# Shaping a minibinder for AtoC, one residue at a time

The starting design is a 67-residue minibinder that rests two of its helices against the regulatory protein AtoC from Betaproteobacteria.

Target sequence: MEIPPLRERLGDSVLLGQAFAQRFSKEHGRSALSLSEDARAAIEAHSWPGNVRELENCLKRAVIMADGNRITAEDLGLSAVEEDVEHLNLRHVRDEAERRAVVRVLARTGGNIAKAADILGVSRPSLYDLMSRFGLKKEL

Starting design: QLSPGFLEFLYLYYLRARNGLFTRDDFENARDALEDVRKSGQPFSPYMQRVIDFLRRFVPEWERRHQ

In silico complex, binder last:
């Protein structure tokens, strides 16, 4: 089955996470651990730059570290950004905010780069860099 | 200094020009991008320089034909 990058299919990341939790619980001789509500929310919110492999490693570690019958966001290392995961989540938060702003402004200006750059408060070259980084290209 | 991301869009304008897909919006954006190239004063690879040189000839001619 072909699966798009997880950062583009947020609902599927939770399903895969639960499957990994069950698989790794069995491998470690534990009863099947389930994802807590905060763990599910954290998985959906995370960008998963390493895609499926990063998610897999996250769950592998969490199954080893979990104390109870549920895997928490803390066990995943995805707990509240203000504390331990701040460095991991700051780039994600910034990127999503920048992407949303760029998409919105480009739509509003009809793809006019000069107007979009002025609204965003960046130079035209900087806007092109953002567009390239976010894959925002016109079809040929 | 102009980033690789910027140069990617110059190449995209070049492809659209060569394939007969160049629009009024492309013209306005490419004209401004060529000014950014001029202001940068930076050197480019031989291939990218050919892309830039093509656009420098194409963009004014496109404008003339679509007045």
């Amino acid at each position: 089955m072909e699966i798009p990058p997880l950062r583009e299919r947020l609902g599927d990341s939770v399903l895969l996470g639960q499957a990994f939790a069950q698989r790794f619980s069995k491998e470690h001789g534990r009863s099947a651990l389930s994802l807590s509500e905060d763990a599910r929310a954290a998985i959906e919110a995370h960008s998963w730059p390493g895609n499926v492999r990063e998610l897999e490693n996250c769950l592998k570690r969490a199954v080893i570290m979990a104390d109870g019958n549920r895997i928490t966001a803390e066990d995943l290392g995805l707990s509240a950004v203000e504390e331990d995961v701040e460095h991991l989540n700051l780039r994600h938060v910034r990127d999503e905010a920048e992407r949303r702003a760029v998409v919105r402004v480009l739509a509003r200006t009809g793809g006019n780069i000069a107007k979009a750059a002025d609204i965003l408060g960046v130079s035209r070259p900087s806007l092109y860099d953002l567009m390239s980084r976010f894959g925002l290209k016109k079809e040929l | 200094q102009l980033s690789p991301g910027f140069l990617e869009f110059l190449y995209l304008y070049y492809l659209r020009a060569r394939n007969g897909l160049f629009t009024r919006d492309d013209f306005e954006n490419a004209r401004d991008a060529l000014e950014d190239v001029r202001k940068s004063g930076q050197p480019f690879s031989p291939y990218m320089q050919r892309v830039i040189d093509f656009l420098r000839r194409f963009v004014p001619e496109w404008e003339r034909r679509h007045q």

Binder helix 1 lays F6, F9 and Y13 around the target's Y128, while binder E8 pairs with target K137. On helix 2, N29 hydrogen bonds to the target backbone and D36 forms a salt bridge with target R124.

All structures here are models, and every effect on binding is a computed estimate that no experiment has checked. Each round makes one replacement in the template, the best design so far.

## 1. R16P

Problem: What happens when proline replaces arginine in binder helix 1?

Solution: R16P is predicted to be severely damaging, so the template stays. R16 only grazes the target's L140, yet the variant has no reliable docked position. Proline lacks the backbone hydrogen a helix needs, so it probably distorts the helix carrying much of the interface.

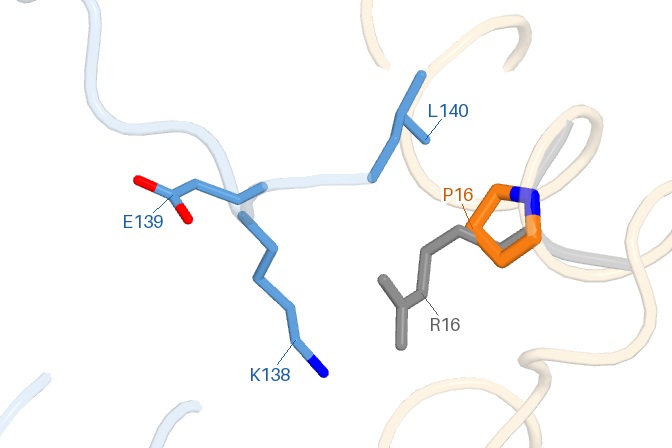
R16P overlaid on the template's pose, with the old side chain in gray, the new one in orange, and target K138, E139 and L140 in blue. Here and below, any dashes link polar atoms that lie close in one sampled model; the description keeps to bonds found in a majority of the models.

## 2. F6L

Problem: Can leucine stand in for the binder's F6?

Solution: F6L is expected to be a far weaker binder and is dropped. The phenylalanine lies against target P125 and Y128, whereas the leucine variant cannot be placed with confidence. Proline and tyrosine both pair well with aromatic rings, which suggests that hydrophobicity alone is insufficient here.

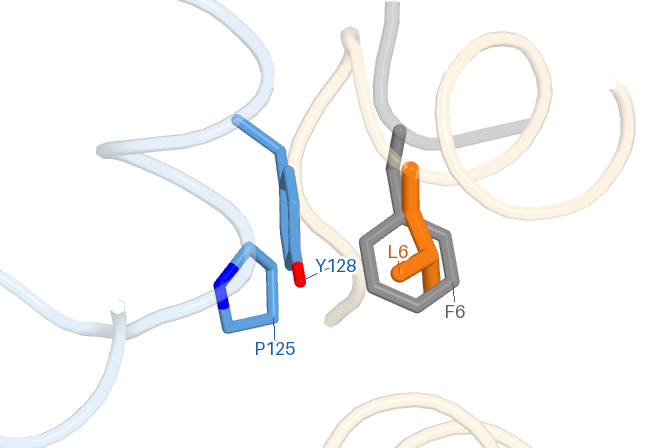
F6L on the template's pose, beside target P125 and Y128.

## 3. D36S

Problem: How does a small, neutral serine fare at binder position 36?

Solution: D36S is predicted to bind much worse, and aspartate remains. D36 pairs with the target's positive R124 and touches P125. With serine, no dependable complex emerges, plausibly because its short, uncharged side chain cannot supply that salt bridge.

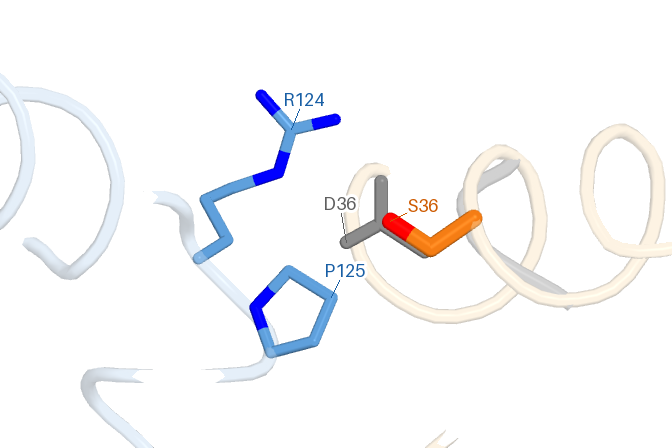
D36S superimposed on the template's pose, with target R124 and P125.

## 4. S3G

Problem: What does removing the side chain of S3, in the binder's opening loop, do?

Solution: S3G is predicted to be advantageous and joins the template. Serine hydrogen bonds to target D129, which glycine hardly reaches. However, the binder shifts, and the backbone of its G5 gains a hydrogen bond to D129. A smaller, more flexible residue may let the start of helix 1 settle more comfortably.

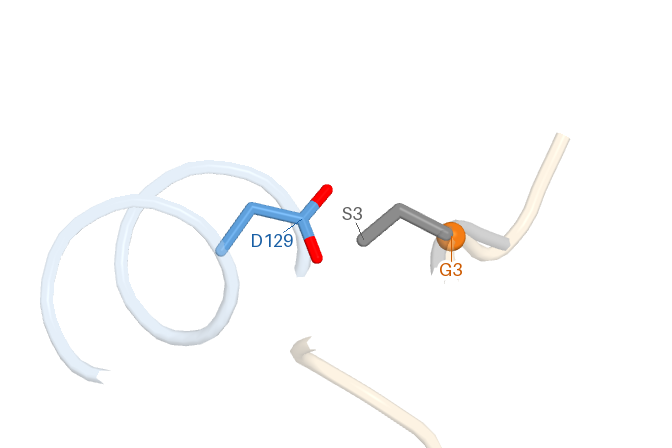
S3G next to target D129.

## 5. F6I

Problem: Does isoleucine suit binder position 6?

Solution: F6I is predicted to be highly damaging and is set aside. In the template, F6 contacts target P125 and Y128, and its backbone hydrogen bonds to D129. The variant's placement is uncertain. Like leucine, isoleucine lacks the flat face this surface seems to prefer.

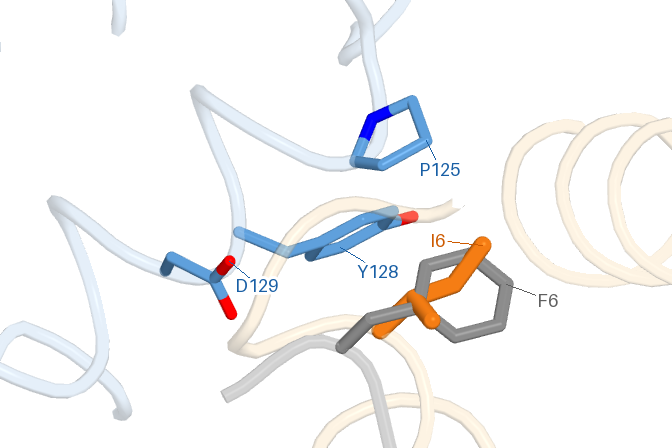
F6I laid over the template's pose, near target P125, Y128 and D129.

## 6. D36E

Problem: What if binder position 36 keeps its charge but grows by one carbon?

Solution: D36E is expected to be a weaker binder, so D36 stays. Glutamate preserves the salt bridge to target R124 and the contact with P125, and also leans against R124. These contacts do not explain the decline, though holding a longer, more flexible side chain in place may carry a cost.

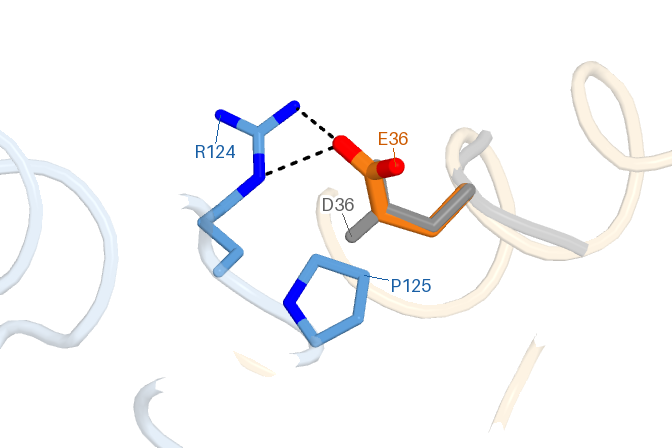
D36E with target R124 and P125.

## 7. G5Q

Problem: How does binder helix 1 respond to glutamine in place of G5?

Solution: With G5Q, the design is predicted to bind far worse, and glycine is retained. The G5 backbone hydrogen bonds to target D129, but the variant finds no convincing fit. Glutamine normally suits helices, so the likelier trouble is crowding where the two proteins approach closely.

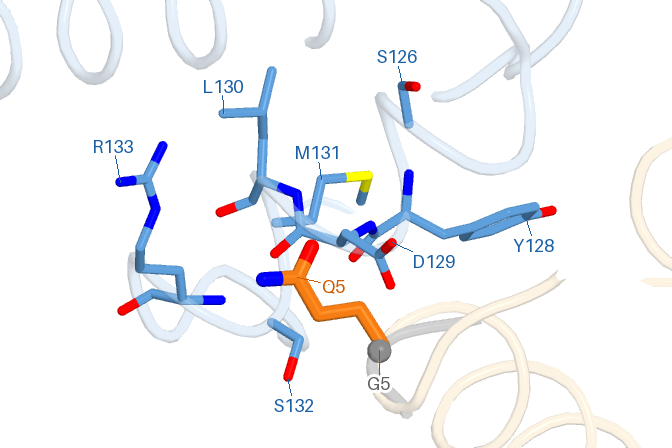
G5Q on the template's pose, with target S126, Y128, D129, L130, M131, S132 and R133.

## 8. N29D

Problem: Can the similarly shaped aspartate replace the binder's N29?

Solution: N29D is predicted to be very damaging and is discarded. N29 rests on target I113 and hydrogen bonds to the backbone of G111 and I113. Aspartate leaves the docking unresolved, perhaps because its charged side chain cannot donate hydrogen bonds as an amide does.

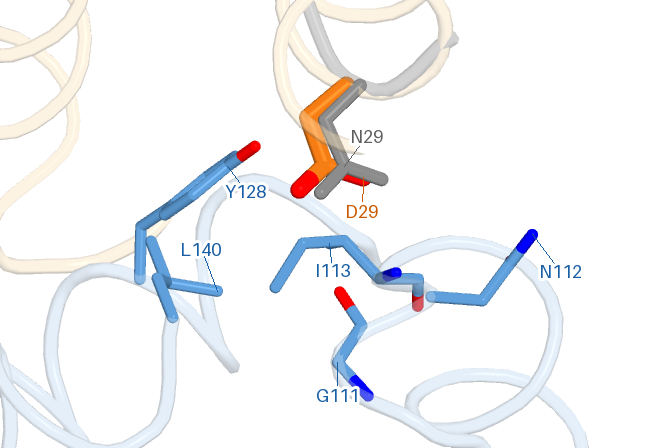
N29D overlaid on the template's pose, among target G111, N112, I113, Y128 and L140.

## 9. Y13H

Problem: What does a smaller polar ring do at binder position 13?

Solution: Y13H is expected to be a much weaker binder, leaving the template unchanged. Tyrosine hydrogen bonds to target Y128 and nestles against both Y128 and L140. Histidine yields no trustworthy arrangement and may be too short to do both jobs.

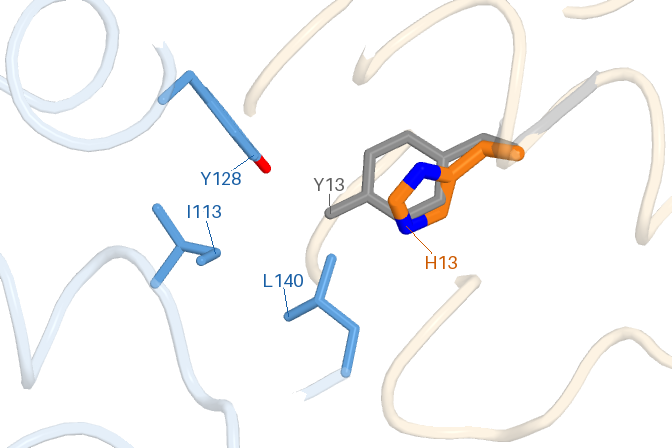
Y13H on the template's pose, beside target I113, Y128 and L140.

## 10. G5L

Problem: How does a hydrophobic side chain fare at binder position 5?

Solution: G5L is predicted to be strongly damaging and is not kept. Where glycine brings its backbone up to target D129, leucine leaves the binder without a clear position. Polar and hydrophobic replacements fare alike, pointing to size as the probable cause.

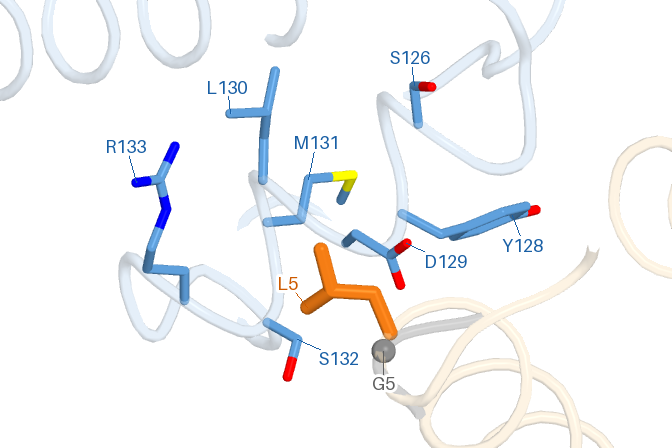
G5L superimposed on the template's pose, with target S126, Y128, D129, L130, M131, S132 and R133.

## 11. Y13M

Problem: Can flexible methionine take over from the binder's Y13?

Solution: Y13M is predicted to bind much worse, so tyrosine stays. Methionine could in principle touch target Y128 and L140, but no reliable complex results. It offers neither a ring nor a hydroxyl to bond with Y128, and either loss could matter.

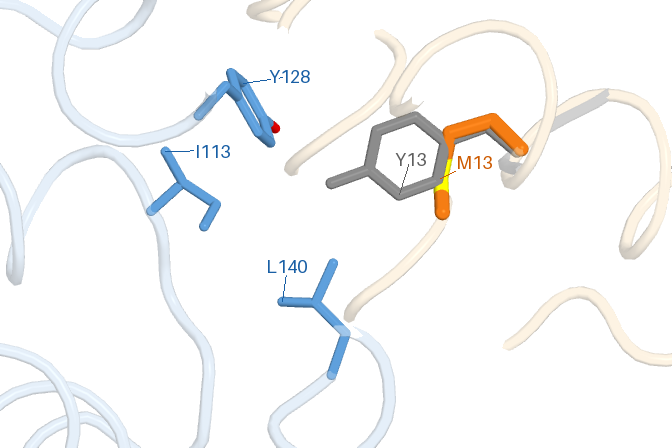
Y13M laid over the template's pose, near target I113, Y128 and L140.

## 12. Y11E

Problem: What follows when glutamate replaces Y11 in binder helix 1?

Solution: Y11E is expected to be a stronger binder and becomes the template. Neither residue makes lasting contact with the target, so the interface offers no direct explanation. Glutamate might be better suited to a water-facing spot on the helix.

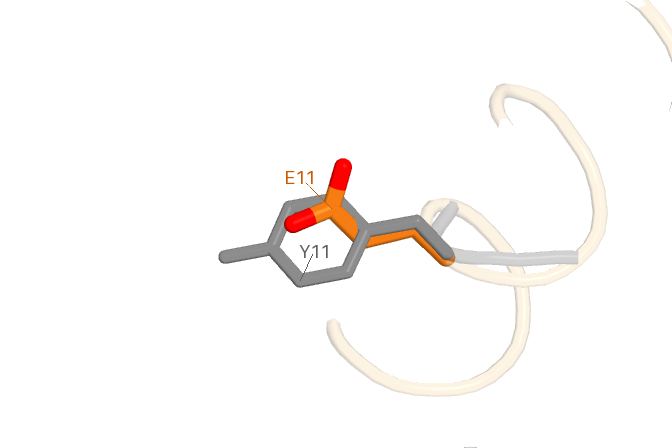
Y11E, with no target residue near enough to be drawn.

## 13. Y13A

Problem: How does small, helix-friendly alanine do at binder position 13?

Solution: Y13A is predicted to be severely damaging and is left behind. Tyrosine's contacts with target Y128 and L140 give way to an uncertain placement. Together with histidine and methionine, this suggests that the site depends on tyrosine's combination of reach, ring and hydroxyl.

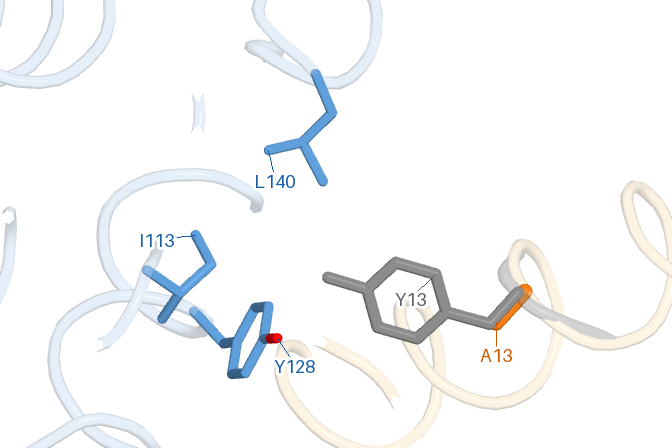
Y13A on the template's pose, with target I113, Y128 and L140.

## 14. F9Y

Problem: What does adding a hydroxyl to the binder's F9 do?

Solution: F9Y is predicted to bind worse, and phenylalanine remains. F9 sits among target Y128, M131, S132, K137 and L140. Tyrosine keeps all but L140 and adds hydrogen bonds to the backbone of L136 and K137.

Nearby, binder Y13 also loses target L140, binder L15 picks it up, and binder R16 comes close to the target's similarly charged K138. This rearrangement may cost more than the new hydrogen bonds return.

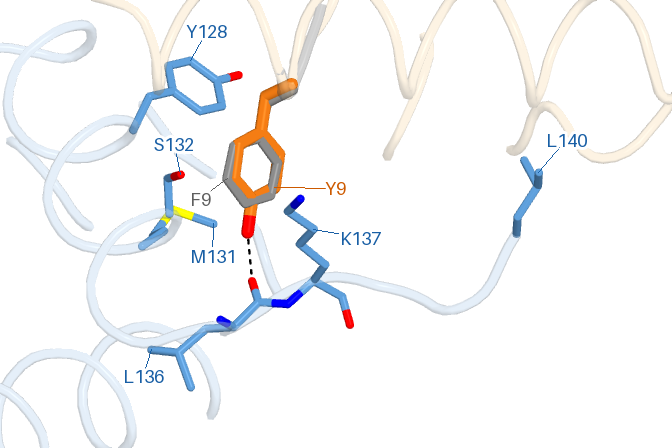
F9Y among target Y128, M131, S132, L136, K137 and L140.

## 15. D25L

Problem: What if leucine replaces the charged D25 on binder helix 2?

Solution: D25L is predicted to be advantageous and is carried forward. Aspartate only brushes target G110, whereas leucine lies against G111 and N112. A nonpolar side chain can probably cover this loop without the cost of stripping water from a charge.

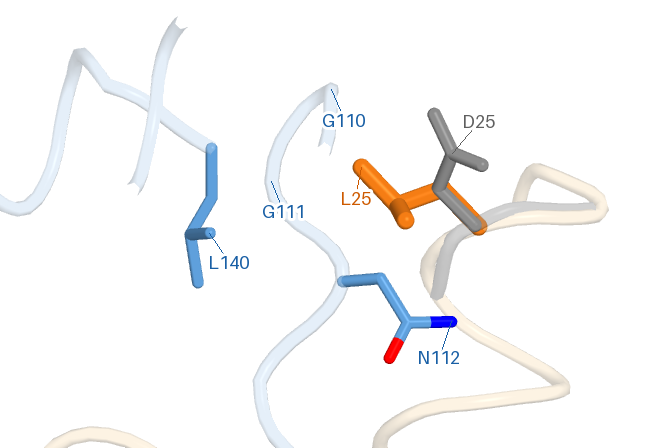
D25L beside target G110, G111, N112 and L140.

## 16. F6D

Problem: How does a negative charge fare at binder position 6?

Solution: F6D is expected to be a far weaker binder, so F6 stays. Without the ring against target P125 and Y128, the model settles on no dependable fit. Aspartate probably gives up that packing while bringing a like charge near target D129.

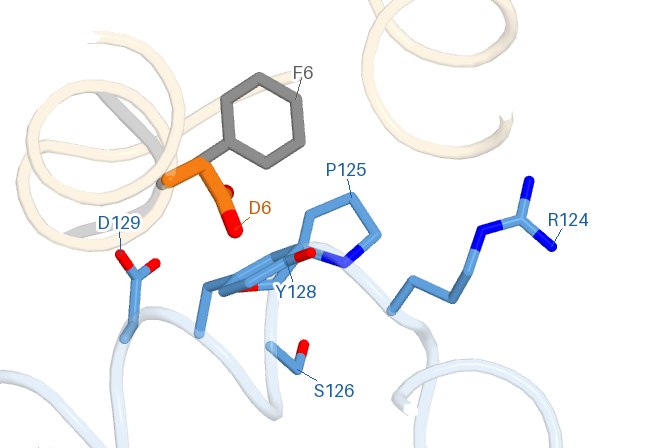
F6D overlaid on the template's pose, with target R124, P125, S126, Y128 and D129.

## 17. N29I

Problem: Does hydrophobic isoleucine suit binder position 29, beside the target's I113?

Solution: N29I is predicted to bind far worse, and asparagine is kept. N29 bonds to the backbone of target G111 and I113, while the variant cannot be docked convincingly. Isoleucine, like aspartate, has no side-chain hydrogen bond donor, which may explain both results.

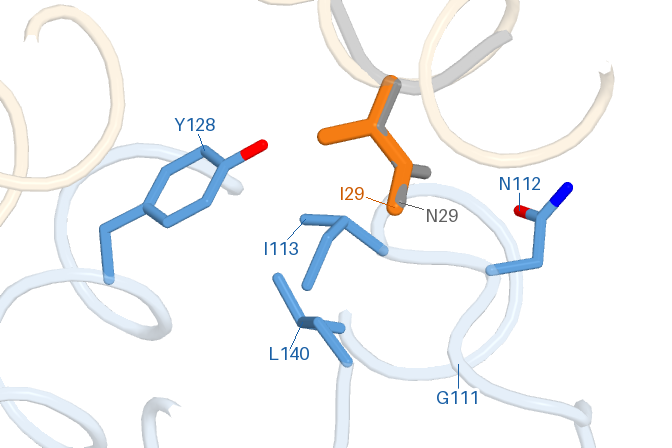
N29I on the template's pose, among target G111, N112, I113, Y128 and L140.

## What AtoC wants from a binder

The best design carries S3G, Y11E and D25L, and is predicted to bind far better than the start, with a confidently modeled interface.

Final design: QLGPGFLEFLELYYLRARNGLFTRLDFENARDALEDVRKSGQPFSPYMQRVIDFLRRFVPEWERRHQ

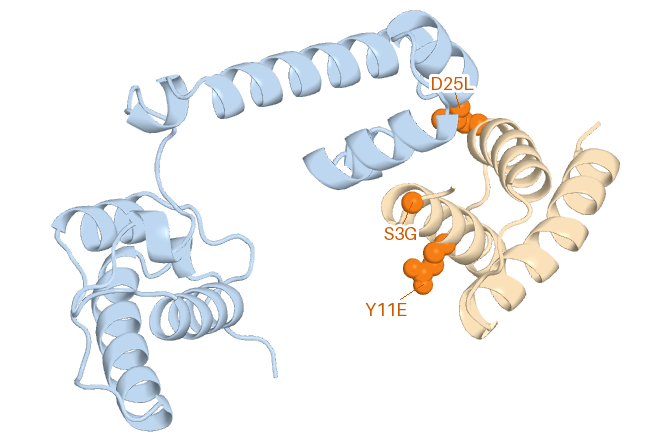
The final complex, with the target in pale blue, the binder in pale orange, and side chains that differ from the start as orange spheres.

On binder helix 1, the predictions favor an aromatic cluster around target Y128: phenylalanine at positions 6 and 9, and a hydrogen-bonding tyrosine at 13. They also favor glycine at 3 and 5, where the binder's backbone approaches target D129, and glutamate at 11, outside the contact surface. Binder E8 reaches target S132 and K137, although no round tests its contribution.

On helix 2, they favor leucine at 25 against target G111 and N112, asparagine at 29 to bond with the target backbone, and aspartate at 36 opposite target R124.

The models argue against proline at binder position 16, bulk at 5, nonaromatic residues at 6, a hydroxyl on the ring at 9, smaller residues at 13, and loss of the amide at 29. At 36, lengthening the side chain is predicted to hurt, and swapping it for neutral serine to hurt much more.